Q: The target is 2,3-bisphosphoglycerate-dependent phosphoglycerate mutase: MLQKTSEKPRKSDNVLVLVRHGQSEWNRLNMFTGWKDVGLSEEGEAEAHRAGLLLKEEGLVFDSAFASTLKRAHNTLDIILGELGQGKLPTVKAAALNERDYGQLVGINKEEARKRFGADQVHVWQRSYDIAPPGGESLKDTAARVCPFFDRWIVPELQAGKNVIVVAHGNSLRSLIMELDKLTPEEVQDYSIATATPVIYRVKADGTLVEKRNLAA

The starting nanobody, numbered sequentially like the target, is: EVQLVESGGGLVEAGGSLRLSCVASGLILRAYDMAWFRQVPGQEREFVSHISWDGGSTYYADSVKGRFTISRDNAKNAMYLQMNELKPDDTAVYYCAAGPILDGRLYPPRENAFWGQGTQVTVSS

Modelled complex:
Amino acid sequence: MLQKTSEKPRKSDNVLVLVRHGQSEWNRLNMFTGWKDVGLSEEGEAEAHRAGLLLKEEGLVFDSAFASTLKRAHNTLDIILGELGQGKLPTVKAAALNERDYGQLVGINKEEARKRFGADQVHVWQRSYDIAPPGGESLKDTAARVCPFFDRWIVPELQAGKNVIVVAHGNSLRSLIMELDKLTPEEVQDYSIATATPVIYRVKADGTLVEKRNLAA
Amino acid sequence: EVQLVESGGGLVEAGGSLRLSCVASGLILRAYDMAWFRQVPGQEREFVSHISWDGGSTYYADSVKGRFTISRDNAKNAMYLQMNELKPDDTAVYYCAAGPILDGRLYPPRENAFWGQGTQVTVSS
């Protein structure tokens, strides 16, 4: 009998949960956002509530919580913690977890950017590992701030046996997951994270991340 | 490898000025709140000043307010402390620190911050 295992982590499991914030107003308008401090749309709030309910059904209780300094991320975290009955859990906010800085593209509609700069060029700026938009960051540059923060502030919590939730952004989480999953630059280009869809890693007693799964929305 | 390197310390007469610099490698300083601490042998590190990640807020210990000015230059990946009207009581090793904000605290938690190696400031009578 081969292992037919539940996809759910066991109650009280030591886990790392990564969540991309719910839809923002500029996501809804199809705009490059980066570090612009845009709030959640009504749908984004609903998505955050659903993410919280999914995590509650997994029986997860968190000991440490992290978010970027951008309100779409820490508001998503607040909504999730509220659904879990953990609204009083202290949260760490860090600019190190902020979205990829899109530089001169910030505030430009993505369709208009394709007309202005060419679809191939915009695709390169959105997906490539080491090519930055003018005045902005590549994914490599984003990783250079996200990964040292993770190593210094989040890994020790995991090694202490704590359950940790991190709410951040599509590209900042891609940069982290590239490191955690050991993805190549080519592989990370094809990796995407849906808004408010939790990614769960199981953590061994020695702090090693081993199993990964996505909770379906 | 993350390194924060302080410089600009030295010996100065009371009433004089010094400008401390903190330059990072392996760490993007605009991603962090930054602070200066100082330490006299036999004592715990004392908070001196804090600047938010975006530069929008600054805070000072009462003992230095009006005399010290914290600033940052994200393009140079650096933070600075302009120290004017120095007193013998300002003699200490000065450390820069980088970290996030926890539960509304105004400066990085000391225990987990990235720390520099320190620079000596000595103010003679």

How does it sit?

A: The structures and binding effects, however plausible, are all predicted rather than measured. The nanobody's CDR1 and CDR2 loops lie around target Trp35, Ala96 and Arg145. CDR3 follows the target strand from Val92 to Ala94 and reaches the helix carrying Phe149, Arg152 and Trp153.

Q: The first variant combines G99S, I101E and F114I. In CDR3, Gly99 grazes target Trp153, Ile101 hydrogen-bonds backbone to backbone with target Lys93, and Phe114 rests on target Arg152. What happens?

A: It ranks about the same, so the starting design stays. Ser99 still grazes target Trp153, which Ile114 and nanobody Tyr32 now touch, while Tyr32 leaves target Ala96. Glu101 keeps the backbone bond, which needs no particular side chain.

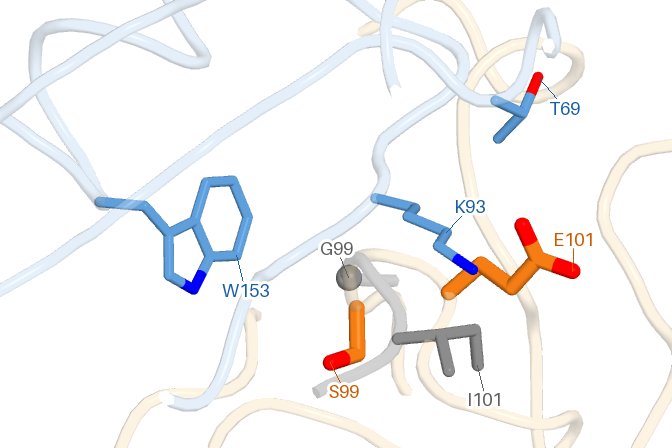
I101E and G99S near target Thr69, Lys93 and Trp153, with old side chains gray, new ones orange and target residues blue. These views use one predicted model apiece and draw its polar contacts as dashes; some don't hold up in repeat predictions, and the text doesn't count them.

Q: What about R30Q? Arg30 in CDR1 lies against target Trp35 and forms salt bridges with target Asp101 and Glu137, close to target Arg145.

A: This variant ranks higher and becomes the current lead. Gln30 keeps the Trp35 contact, and nanobody Tyr32 and Phe114 gain packing on target Trp153. Relief from repulsion by Arg145 may offset the lost salt bridges.

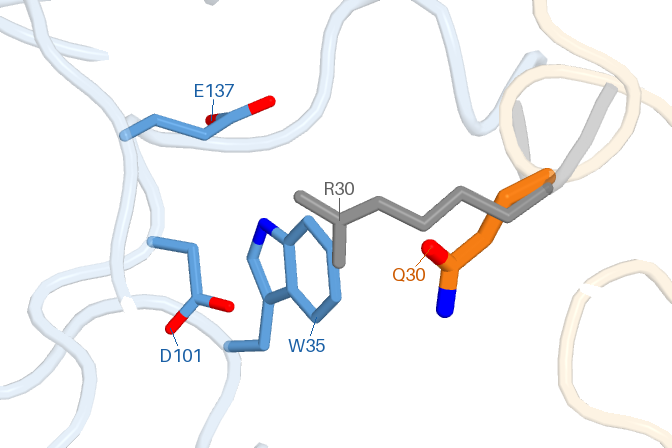
R30Q beside target Trp35, Asp101 and Glu137.

Q: Next come P100V, L102A, N112A and A113V in CDR3. Pro100 nestles among target Val92, Ala94, Phe149 and Trp153, and Leu102 touches Val92. The Asn112 and Ala113 backbones bond to target Arg152, with Asn112 also against Trp153.

A: Predicted binding is far weaker. No reliable pose emerges, so contacts cannot explain the loss or single out a mutation.

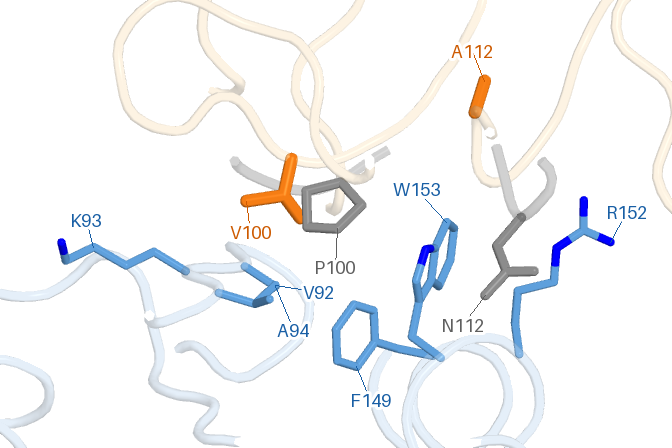
P100V and N112A overlaid on the earlier pose, near target Val92, Phe149, Arg152 and Trp153.

Q: And L102A alone, shortening the leucine that rests on target Val92?

A: It ranks lower than the current lead. Ala102 only brushes target Thr91 and Val92, suggesting that leucine's reach supplies useful hydrophobic contact.

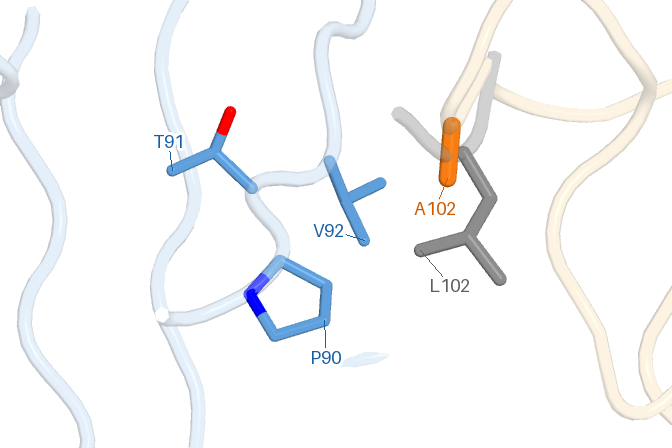
L102A beside target Pro90, Thr91 and Val92.

Q: What if L102E replaces that same leucine?

A: That is expected to reduce affinity sharply. Glu102 still meets target Val92, probably at the cost of placing a charge against a nonpolar surface. Nanobody Phe114 gains target Pro148, but Gln30 leaves target Trp35 and Trp53 loses a hydrogen bond to target Thr69.

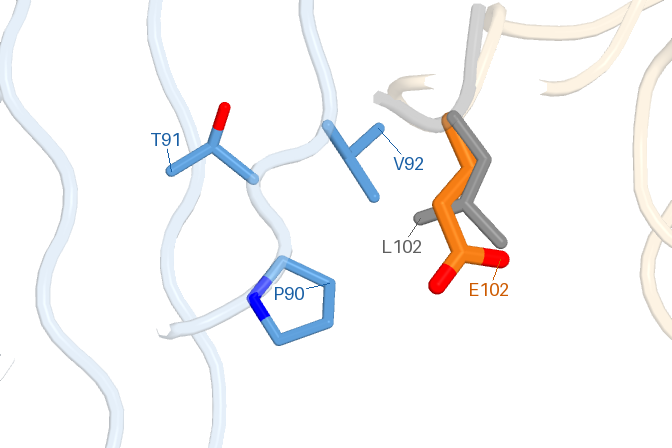
L102E beside target Pro90, Thr91 and Val92.

Q: Consider Q30R, E111G, N112S and F114Y. Gln30 touches target Trp35, Glu111 has no lasting contact, and Asn112 and Phe114 both engage target Arg152 and Trp153.

A: The combination ranks better and is carried forward. Arg30 recovers its salt bridges, Gly111 stays clear, Ser112 keeps the backbone bond but leaves Trp153, and Tyr114 packs as phenylalanine does. Since R30Q alone ranks higher, the gain may come from the CDR3 mutations, though none is isolated.

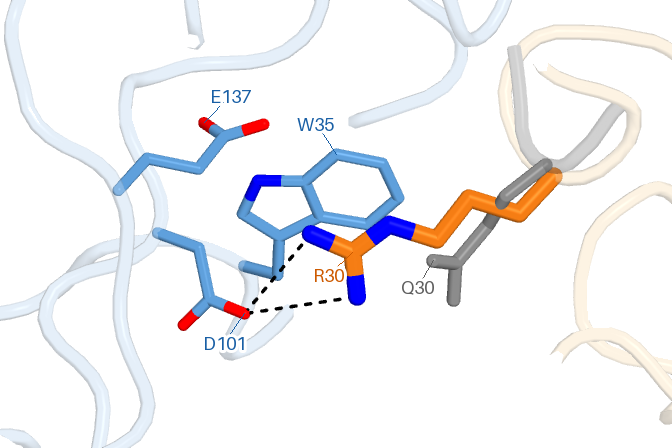
Q30R beside target Trp35, Asp101 and Glu137.

Q: How does G99T fare, where glycine just skims target Trp153?

A: It ranks far worse, with no dependable pose. Serine is tolerated here in combination, so threonine's branched side chain may crowd or reshape the loop.

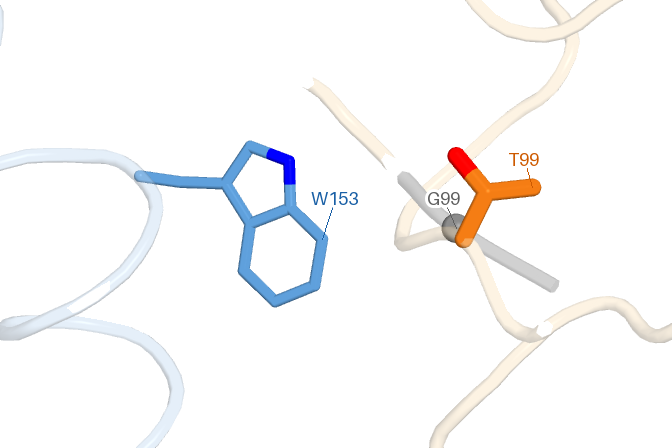
G99T beside target Trp153.

Q: Now take W53S, L102H and R110V. Trp53 in CDR2 contacts target Trp35, Thr69 and Ala95, Leu102 currently lies on target Pro90 and Thr91, and Arg110 has no regular partner.

A: Predicted binding is about unchanged, and the current lead stays. Ser53 merely grazes target Ala95, His102 meets target Val92, and Val110 stays clear. The contacts do not explain why losing tryptophan's packing carries no net cost.

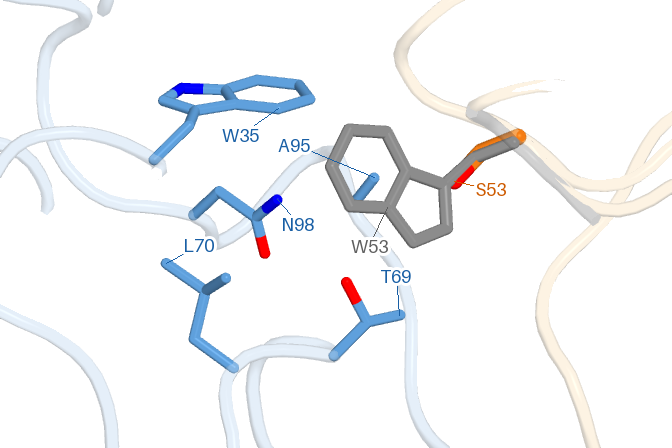
W53S among target Trp35, Thr69 and Ala95.

Q: What of P108L, R110S and A113G? Of these CDR3 residues, only Ala113 consistently engages the target, through its backbone bond to Arg152.

A: Together they are predicted to improve binding, making this the current lead. Leu108 and Ser110 make no lasting contact, and Gly113 keeps the bond. Nanobody Leu102 gains target Val92, while Ser112 adds a hydrogen bond to the target Arg152 backbone. The loop may settle more favorably.

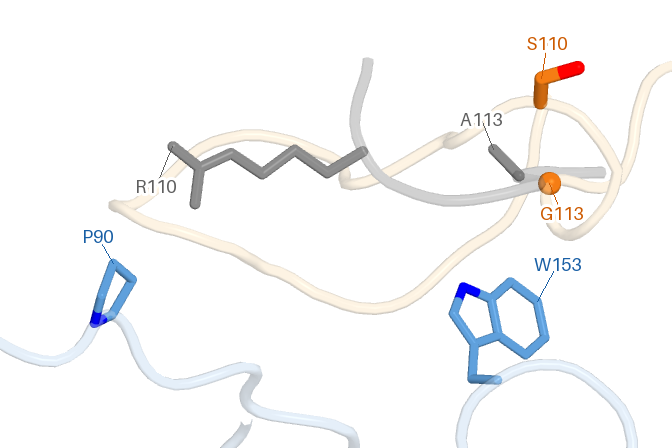
A113G and R110S with target Pro90 and Trp153.

Q: Then R30S, L102P and G113W? Arg30 now contacts target Trp35 and Glu137, Leu102 spans target Pro90 to Val92, and Gly113 bonds to target Arg152.

A: This variant ranks far lower. Trp113 keeps the bond, but Ser30 and Pro102 make only glancing contact. Nanobody Tyr32 and Tyr107 lose target Trp153, and Tyr107 also loses target Val92. Proline's rigidity or tryptophan's bulk could be distorting CDR3.

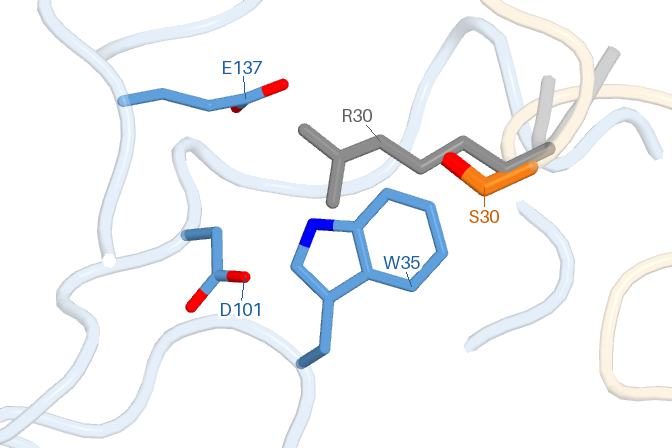
R30S beside target Trp35, Asp101 and Glu137.

Q: How about A31W, P109L, S112I and G113M? Ala31 in CDR1 fits against target Ala96 and Arg145, bonding to the Ala96 backbone. Pro109 grazes target Trp153, Ser112 rests on it, and Ser112 and Gly113 bond to target Arg152.

A: The set is predicted to impair binding severely, and its placement is uncertain. Larger side chains may not fit where the backbone approaches the target so closely, but no single mutation can be blamed.

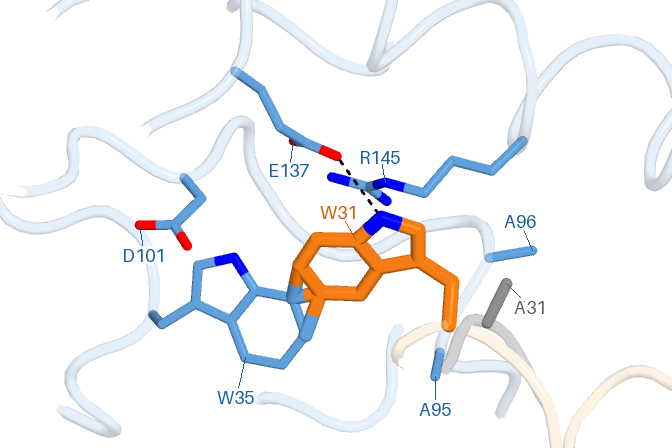
A31W among target Trp35, Ala96 and Arg145.

Q: What does D103Q do? Asp103 in CDR3 now lightly touches target Pro90 and Thr91.

A: The ranking hardly moves, so aspartate stays. Gln103 lies against target Pro90, a contact that apparently adds little.

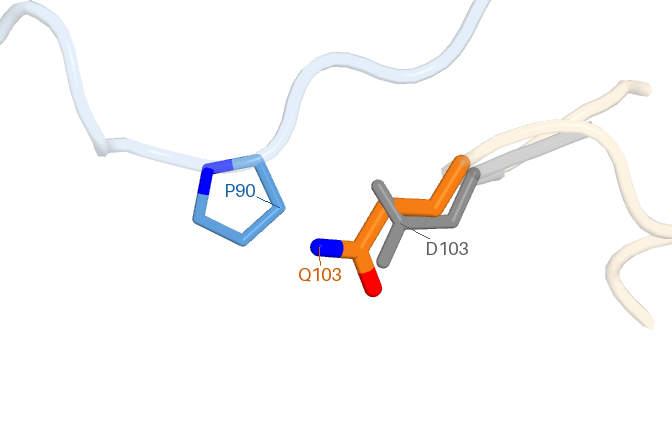
D103Q beside target Pro90.

Q: And I28P, R30G, L102A and G113A? Ile28 in CDR1 covers target Ala144 and Arg145. Arg30 still meets target Trp35 and Glu137, Leu102 target Pro90 to Val92, and Gly113 target Arg152.

A: It ranks about level, leaving the current lead in place. Pro28 retains target Arg145 and Ala113 its backbone bond, while Gly30 and Ala102 scarcely reach the target. Nanobody Ser112 gains packing on target Arg152. Since L102A alone ranks lower, something here may compensate.

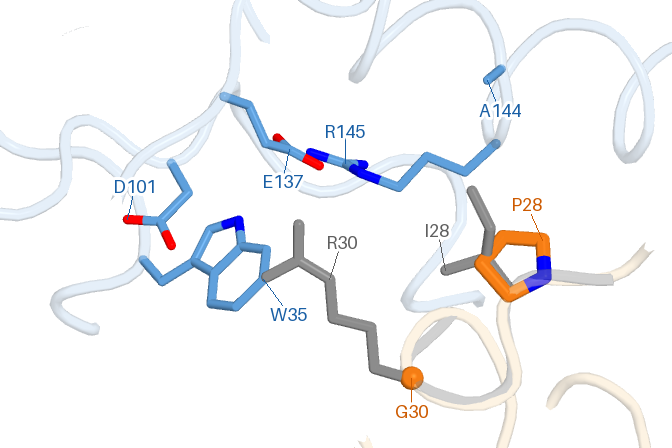
R30G and I28P near target Trp35, Glu137, Ala144 and Arg145.

Q: What follows from Y114T, given that Tyr114 lies against target Arg152 and Trp153?

A: Predicted binding is weaker. Thr114 only skims both, probably for lack of a broad ring. New contacts from nanobody Val2 to target Arg152, and from nanobody Tyr107 and Pro109 to target Trp153, do not make up the difference.

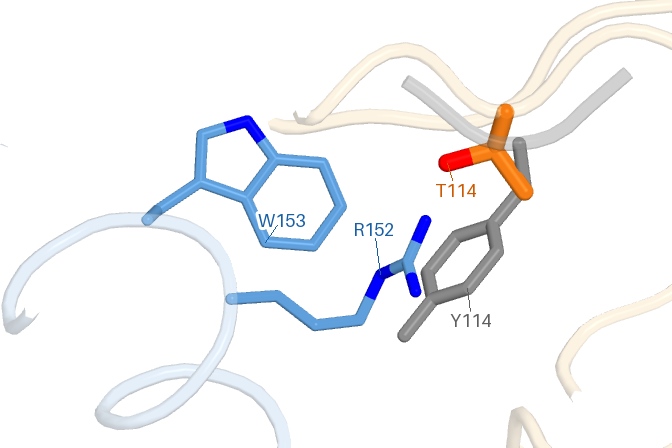
Y114T beside target Arg152 and Trp153.

Q: What about A31G, A98Y, P100L and L102F? Ala31 sits on target Ala96 and Arg145, Ala98 grazes target Trp153, Pro100 fits between the target's strand and helix, and Leu102 covers target Pro90 to Val92.

A: It ranks much worse. Gly31 keeps its backbone bond without the packing. Tyr98 and nanobody Pro109 press on target Trp153, but Leu100 loses target Val92 and Phe102 makes only faint contact. Nanobody Tyr107 also leaves Val92, and the hydrogen bonds to target Thr69 and Lys93 disappear. Added bulk may lift CDR3 off the strand.

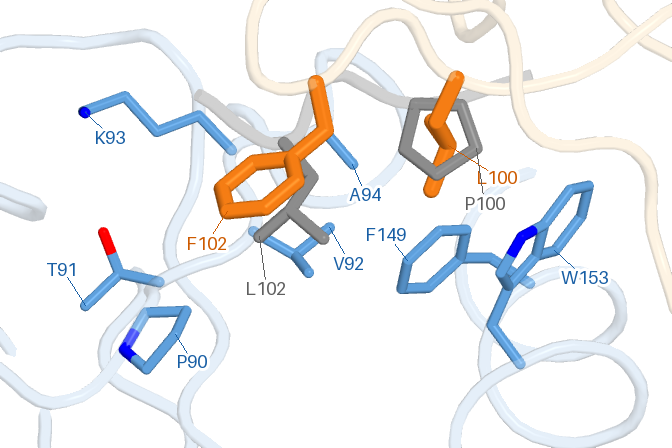
P100L and L102F near target Pro90 to Ala94, Phe149 and Trp153.

Q: Which design is best overall?

A: The one carrying P108L, R110S, E111G, N112S, A113G and F114Y, with Arg30 restored. It ranks far higher than the start and has a confidently predicted interface: EVQLVESGGGLVEAGGSLRLSCVASGLILRAYDMAWFRQVPGQEREFVSHISWDGGSTYYADSVKGRFTISRDNAKNAMYLQMNELKPDDTAVYYCAAGPILDGRLYLPSGSGYWGQGTQVTVSS

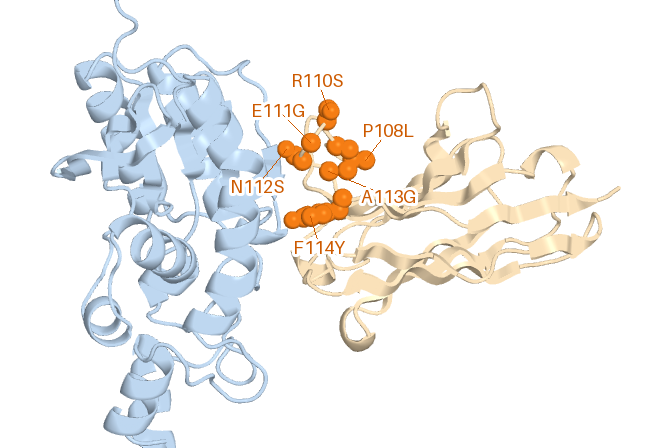
The final complex, with the target pale blue, the nanobody pale orange and side chains differing from the start as orange spheres.

Q: What does this target want from a binder?

A: The predictions favor nonpolar and aromatic cover over target Val92, Phe149 and Trp153, supplied by nanobody Pro100, Leu102, Tyr32, Tyr107 and Tyr114. Single mutations most directly support leucine at 102, a large side chain at 114 and glycine over threonine at 99.

They also favor backbone hydrogen bonds from nanobody 31 to target Ala96, 101 to target Lys93, and 112 and 113 to target Arg152. Small residues seem to suit 31, 112 and 113, though that evidence comes from combined mutations. Nanobody Arg30 and Trp53 cover target Trp35, yet each is replaceable in some combinations.

The predictions argue against glutamate at 102, threonine at 99 or 114 and, less certainly, replacing Pro100 or adding bulk where the backbones meet.